# Reshaping a nanobody against a Rhodococcus VOC family protein

The starting design is a 117-residue nanobody that sits against a helix and a neighbouring strand of a VOC family protein from Rhodococcus. Every structure here is computed, and every verdict on binding comes from those models rather than from experiment.

Target sequence: MKPSRVNAVVAVVDVDVDVAWYTTFFGRPADRHLPDLAEWRITGDVALQLVLDPYGAGSSMVALEVDGMVGVLADLEHHDIIPETIIDGTATITDPAGNRVRITALNP

Starting nanobody: QVQLQESGGGLVQAGGSLRLSCKASGIISGDFVMTWYRQAPGKERELVALIFSNGKTLTVDSVKGRFTISRDNVQNTVYLEMNNLKPEDTAVYYCNAYERRTDEDYWGQGTQVTVSS

Modelled complex:
Amino acid sequence: MKPSRVNAVVAVVDVDVDVAWYTTFFGRPADRHLPDLAEWRITGDVALQLVLDPYGAGSSMVALEVDGMVGVLADLEHHDIIPETIIDGTATITDPAGNRVRITALNP
Amino acid sequence: QVQLQESGGGLVQAGGSLRLSCKASGIISGDFVMTWYRQAPGKERELVALIFSNGKTLTVDSVKGRFTISRDNVQNTVYLEMNNLKPEDTAVYYCNAYERRTDEDYWGQGTQVTVSS
């Protein structure tokens, strides 16, 4: 078993609603936007995908490590995206489908 | 170039209160995010509370309801009001100013808070 890529899959009920939210969240448009899928490429080998799956929506969790937590929080706040909690250095945000996005500072 | 000076730390018994101040020597009324961090002995520095340029605040869950961050743009000062203090709040508290437009940080030297049981 030797995969060439891995994707974080986030189940949503309305791809366009979550695309708008994640476009604001990432500060850039999706790299791919189809009726039932949207994708932001994080690295050459890793992407975040929104997938139309009303059955699974709200149950997904993605953890993101970022440089400069305060800067990230400032950019998100500028667009009215506020964490629900900040526990042990992890900020947790809920997307429109109820999925959880966890943000921590990249630690050397 | 912003210089920050913390004050108001000290020794207090559990259940007590302290008010920390962070005086800035430069202009922080613009697009600055002001943040309090703390670092206990042997632990990594951690975020405590922050206040955005529009006055909105975020407070970490471990101190929510006990600590309040505020800013006074006339006095060029940021405050951390700490109530119902616990021994686990013992740390050096640092003020940070983050300038969003330049992506630059400025740090104070820290003030010690010691909470005795």

Numbering runs sequentially along each chain, without an antibody scheme. The nanobody's three binding loops (CDR1 to CDR3) meet the target's helix from Val70 to His78 and reach Asp80 just beyond it. Framework residues Leu47, Val60 and Asp61 lie against Ile86 on the target's strand, and Asp61 also forms backbone hydrogen bonds with it.

Each candidate alters the nanobody and is compared with the baseline, the best design up to that point.

## 1. What do T35K and Y98T do?

Thr35 in CDR1 grazes the target's Val70, while Tyr98 in CDR3 rests against Val70 and Gly71.

Result: The pair is predicted to be severely damaging. No reliable binding pose emerges. A charge beside nonpolar Val70 or the loss of the ring could be responsible.

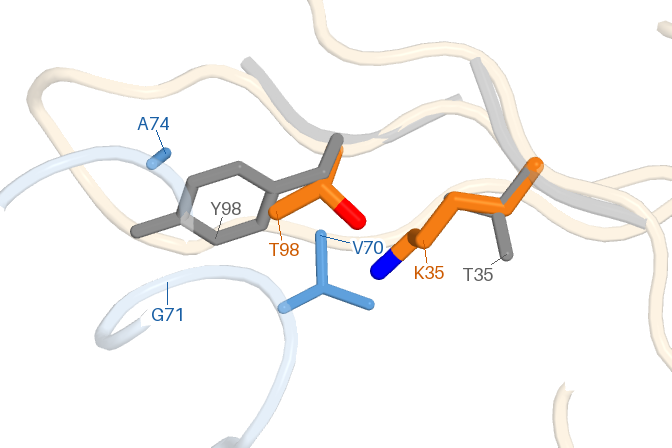
Y98T and T35K, overlaid on the earlier pose near Val70, Gly71 and Ala74, with old side chains gray, new ones orange and target residues blue. Here and below, any dashes link polar atoms that lie close in one sampled model; the text goes by what most predictions agree on, which may be fewer bonds.

## 2. How do D31E and V33T fare?

Both lie in CDR1. Asp31 has no lasting contact with the target, and Val33 touches its Val70.

Result: These changes are predicted to be neutral. Glu31 stays clear, and Thr33 keeps the Val70 contact, probably because threonine is shaped like valine. Leu47 loses its contact with Ile86.

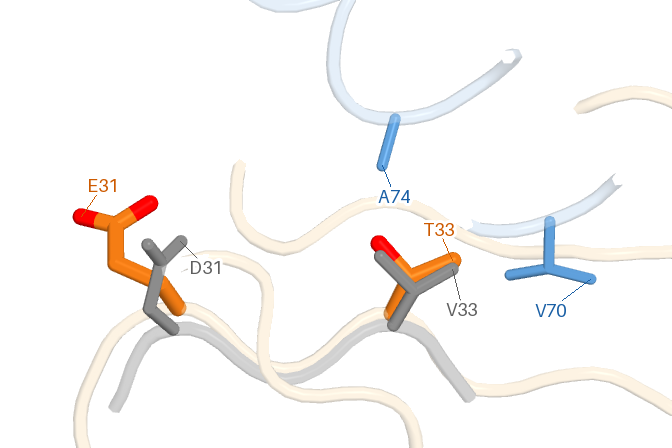
V33T and D31E, with the target's Val70 and Ala74.

## 3. What happens with L50F and F52H?

In CDR2, Leu50 brushes the target's Val70 and Leu73, and Phe52 lies across Leu73, Ala74 and Glu77.

Result: This candidate is expected to be a weaker binder. Phe50 meets Val70, Leu73 and Ala74, but His52 keeps only Ala74, and Asn54 loses its hydrogen bond to Glu77. A smaller, more polar ring may cover the helix poorly, though either change could contribute.

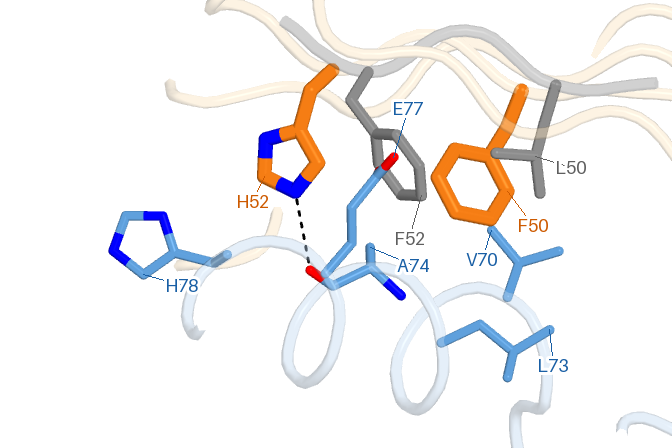
F52H and L50F beside the target's Val70, Leu73, Ala74 and Glu77.

## 4. What does Y98D do?

An acid replaces the ring that covers the target's Val70 and Gly71.

Result: The change is predicted to impair binding. Asp98 hardly reaches either residue, and Arg100 loses contact with the target's His78. A short, negative side chain probably suits this partly nonpolar, acidic helix poorly.

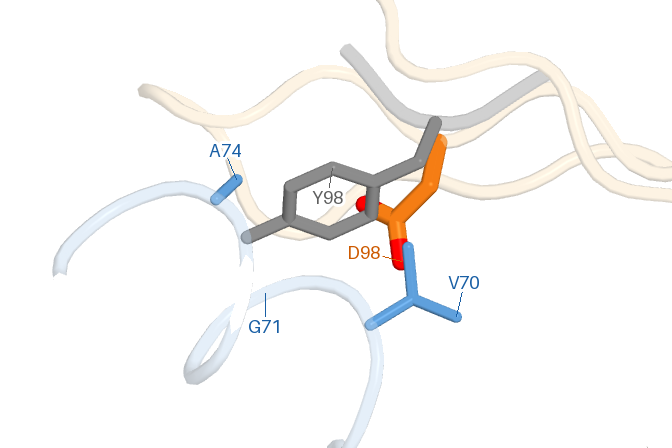
Y98D near the target's Val70, Gly71 and Ala74.

## 5. How do F52H and N54R combine?

Phe52 spans the target's Leu73, Ala74 and Glu77, and nearby Asn54 hydrogen-bonds to Glu77.

Result: The combination is predicted to be strongly deleterious, and the model finds no dependable pose. Suspicion falls on His52, shared with candidate 3, but it is not tested alone.

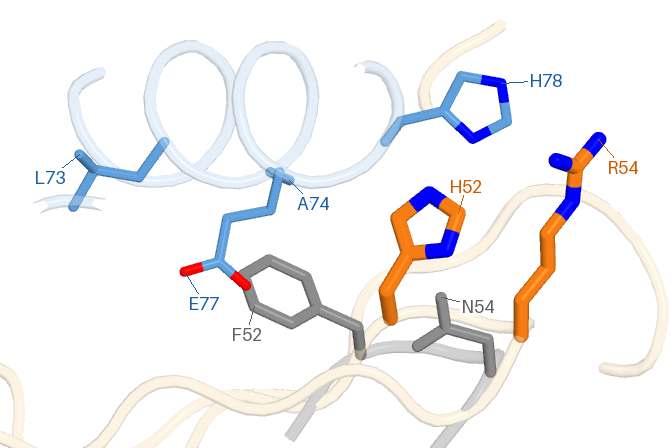
F52H and N54R near the target's Leu73, Ala74, Glu77 and His78.

## 6. What difference does K56R make?

Lys56 in CDR2 leans on the target's Glu77 and forms salt bridges with Glu77 and Asp80.

Result: K56R is predicted to be beneficial and enters the baseline. Arg56 keeps those interactions and also reaches Ile82. Its longer side chain and broad charged tip likely let it pair with the acids while covering nonpolar surface.

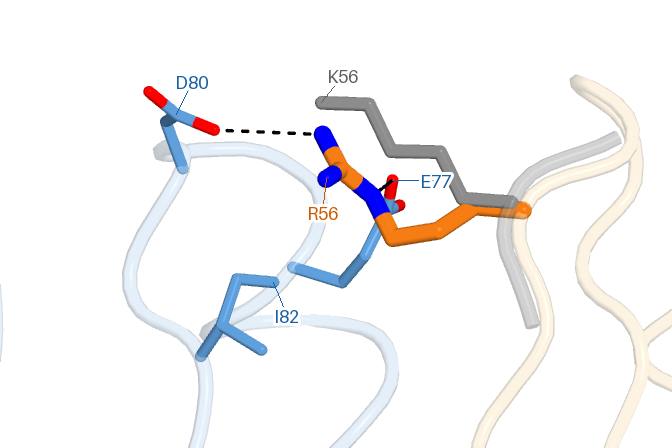
K56R with the target's Glu77, Asp80 and Ile82.

## 7. What follows from T35W and N54Y?

In the new baseline, Thr35 touches the target's Val70, and Asn54 still hydrogen-bonds to Glu77.

Result: The pair is predicted to be tolerated, without a gain. Trp35 keeps Val70 and joins framework Arg45 in reaching the target's Pro108, while Tyr54 makes no persistent contact. The added surface may offset the lost hydrogen bond.

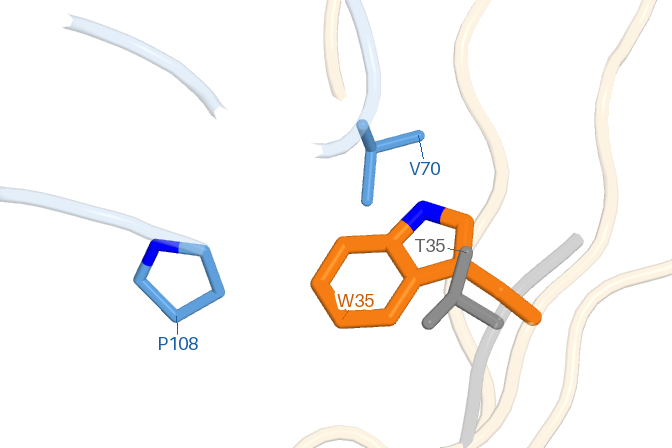
T35W with the target's Val70 and Pro108.

## 8. How does F52L fare?

A branched hydrophobic side chain replaces the ring lying over the target's Leu73, Ala74 and Glu77.

Result: This candidate is expected to be a far weaker binder, with no trustworthy pose. Since only one residue differs, hydrophobicity alone seems insufficient here. The ring's broad, flat face probably matters.

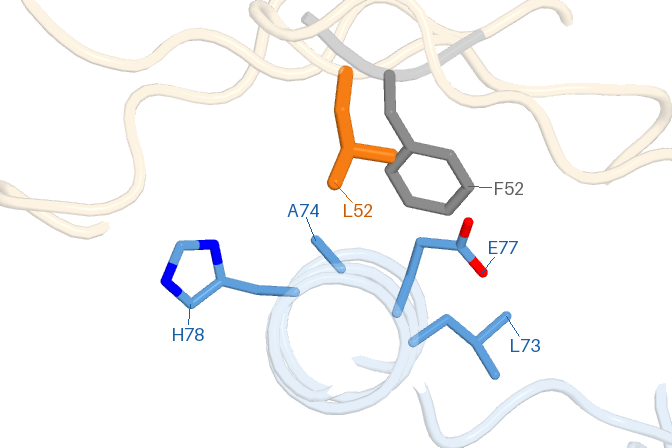
F52L beside the target's Leu73, Ala74, Glu77 and His78.

## 9. What do N54K and R56Y do?

The positive charge moves along CDR2. Asn54 hydrogen-bonds to the target's Glu77, while Arg56 pairs with Glu77 and Asp80 and touches Ile82.

Result: The move is predicted to impair binding. Lys54 forms a salt bridge with Asp80 and hydrogen bonds with Glu77 and the His78 backbone. Tyr56 still touches Glu77 and Ile82 but cannot form salt bridges, and Asp61 loses part of its hold on the strand. These losses may outweigh the gains.

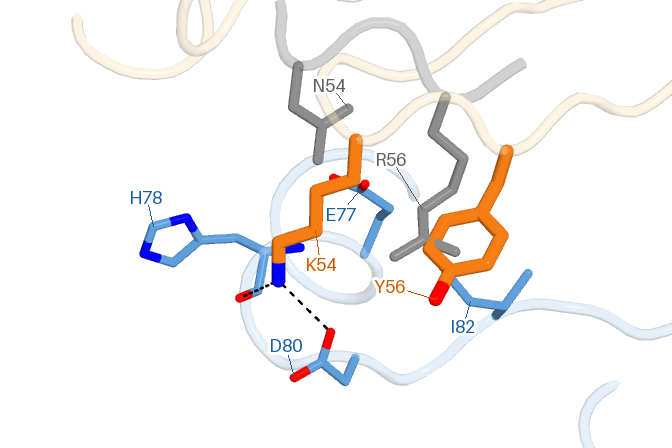
R56Y and N54K with the target's Glu77, His78, Asp80 and Ile82.

## 10. What happens with F52Y and R56K?

Phe52, over the target's Leu73, Ala74 and Glu77, gains a hydroxyl. Arg56, against Glu77, Asp80 and Ile82, reverts to lysine.

Result: Together they are predicted to be deleterious. Tyr52 hydrogen-bonds to the Leu73 backbone but loses Ala74, and Lys56 no longer pairs with Asp80. Undoing K56R could explain the decline, so tyrosine's own effect is uncertain.

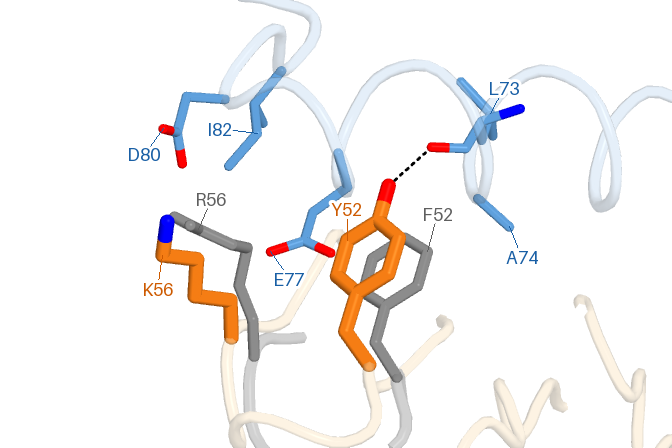
R56K and F52Y among the target's Leu73, Ala74, Glu77, Asp80 and Ile82.

## 11. What does R101P do?

Arg101 in CDR3 makes no regular contact with the target.

Result: Proline is predicted to be neutral. It also stays off the target, and the loop apparently accommodates its rigid backbone.

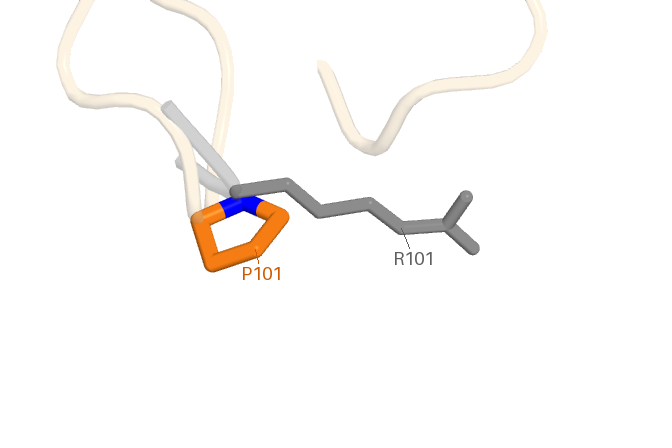
R101P, with no target residue close enough to draw.

## 12. How does R100H fare?

Arg100 in CDR3 touches the target's Ala74 and His78 and forms a salt bridge with Asp75.

Result: The change is predicted to be tolerated, leaving the baseline in place. His100 keeps Ala74 and hydrogen-bonds to Asp75, suggesting that the salt bridge and His78 contact are not essential.

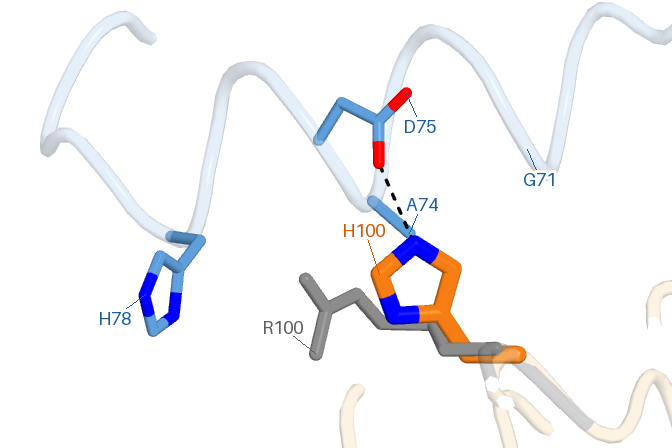
R100H with the target's Gly71, Ala74, Asp75 and His78.

## 13. How do L50F and Y98P combine?

Leu50 skims the target's Val70 and Leu73, and Tyr98 covers Val70 and Gly71.

Result: The pair is predicted to be highly damaging, and no credible pose remains. Proline removes the ring and may distort the base of CDR3, though crowding by Phe50 could also contribute.

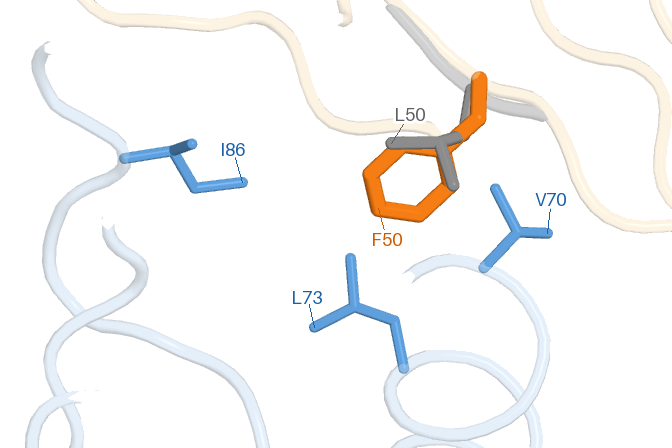
L50F, overlaid on the earlier pose near the target's Val70, Leu73 and Ile86.

## 14. What follows from N54R and D103G?

Asn54 hydrogen-bonds to the target's Glu77, whereas Asp103 in CDR3 has no stable contact.

Result: This candidate is predicted to improve binding, and both changes join the baseline. Arg54 forms salt bridges with Glu77 and Asp80, hydrogen-bonds to the Glu77 backbone and touches His78. Gly103 stays off the target.

Arg54 is the likelier contributor, although neither change is isolated. Its different fate in candidate 5 may reflect having Phe52 and Arg56 beside it this time.

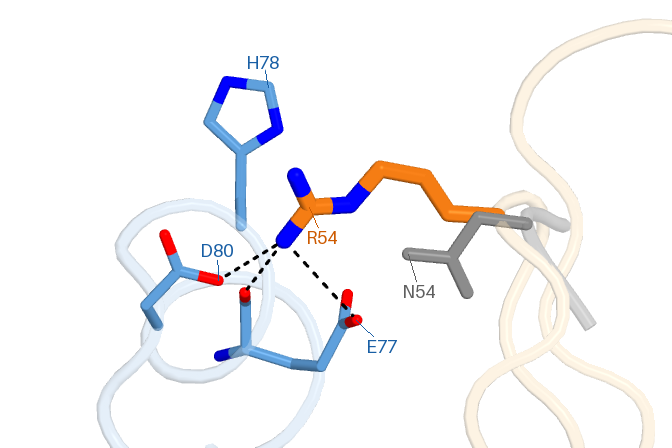
N54R with the target's Glu77, His78 and Asp80.

## 15. What difference does Y98R make?

A long, positive side chain replaces the ring against the target's Val70 and Gly71.

Result: Y98R is predicted to be neutral. Arg98 retains only Gly71, so neither the ring nor its Val70 contact appears indispensable. Greater reach or a more suitable charge may distinguish arginine from aspartate here.

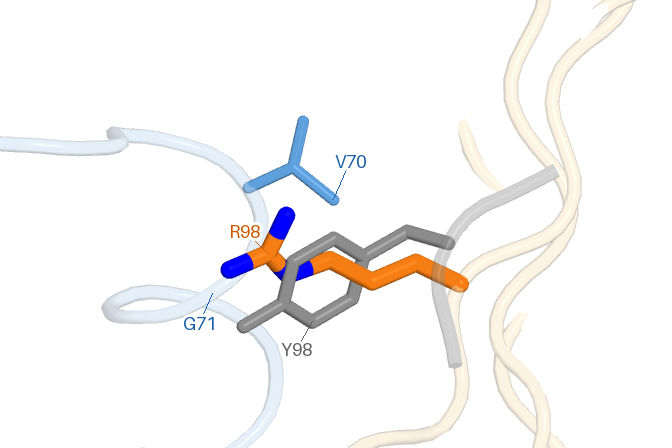
Y98R beside the target's Val70 and Gly71.

## 16. What happens with E104V?

Glu104 in CDR3 does not consistently touch the target.

Result: The candidate is expected to bind about as well as the baseline. Val104 also stays clear, which probably explains the indifference.

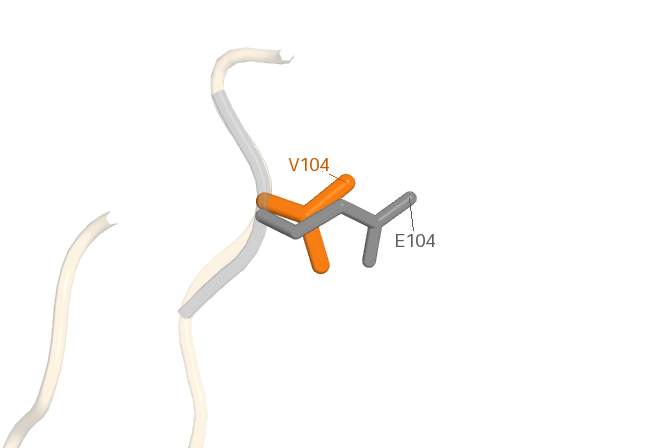
E104V, with no target residue within drawing range.

## 17. What does R100A do?

Alanine trims away the side chain that meets the target's Ala74, Asp75 and His78.

Result: The change is predicted to be tolerated and is not carried forward. Ala100 has no lasting contact, and Leu50 loses its contact with Val70. The lost contacts do not explain this outcome; evidently the predictions depend little on them.

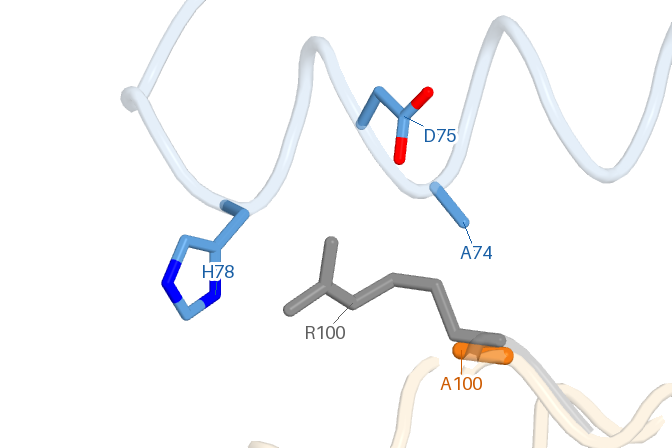
R100A near the target's Ala74, Asp75 and His78.

## The final design

Candidate 14 is the best overall, carrying N54R, K56R and D103G. It is expected to be a much stronger binder than the starting design, and its interface is modelled with confidence.

Final nanobody: QVQLQESGGGLVQAGGSLRLSCKASGIISGDFVMTWYRQAPGKERELVALIFSRGRTLTVDSVKGRFTISRDNVQNTVYLEMNNLKPEDTAVYYCNAYERRTGEDYWGQGTQVTVSS

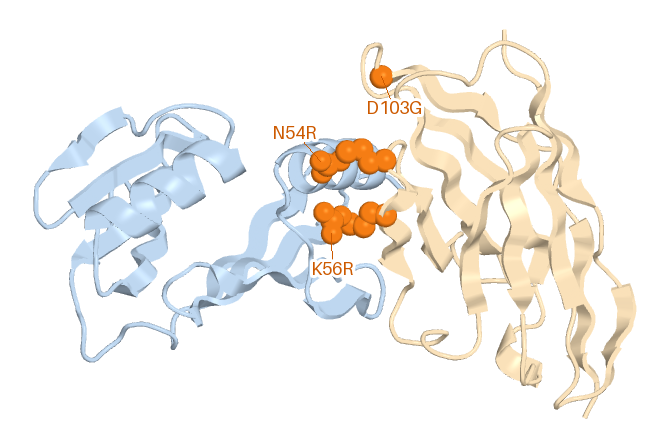
The final complex, with the target pale blue, the nanobody pale orange and the changed side chains as orange spheres.

## What this target wants

The predictions favor a hydrophobic ring on the target's helix with positive charge beside it. In the nanobody's CDR2, that means Phe52 over Leu73, Ala74 and Glu77, with arginines at 54 and 56 facing Glu77 and Asp80. The evidence is clearest for Phe52 and Arg56, since Arg54 improves the prediction only in company with Gly103.

At nanobody position 98, long side chains such as tyrosine or arginine are favored. Positions 31, 100, 101 and 104 look permissive, and 33 accepts threonine. Leu58, Val60 and Asp61 hold the target's strand around Ile86, but they are never varied, so their preferences remain unknown.

The predictions argue against leucine at 52 and aspartate at 98. Histidine or tyrosine at 52, phenylalanine at 50, lysine at 35, tyrosine at 56, and threonine or proline at 98 also warrant caution, although each fares poorly only as part of a pair.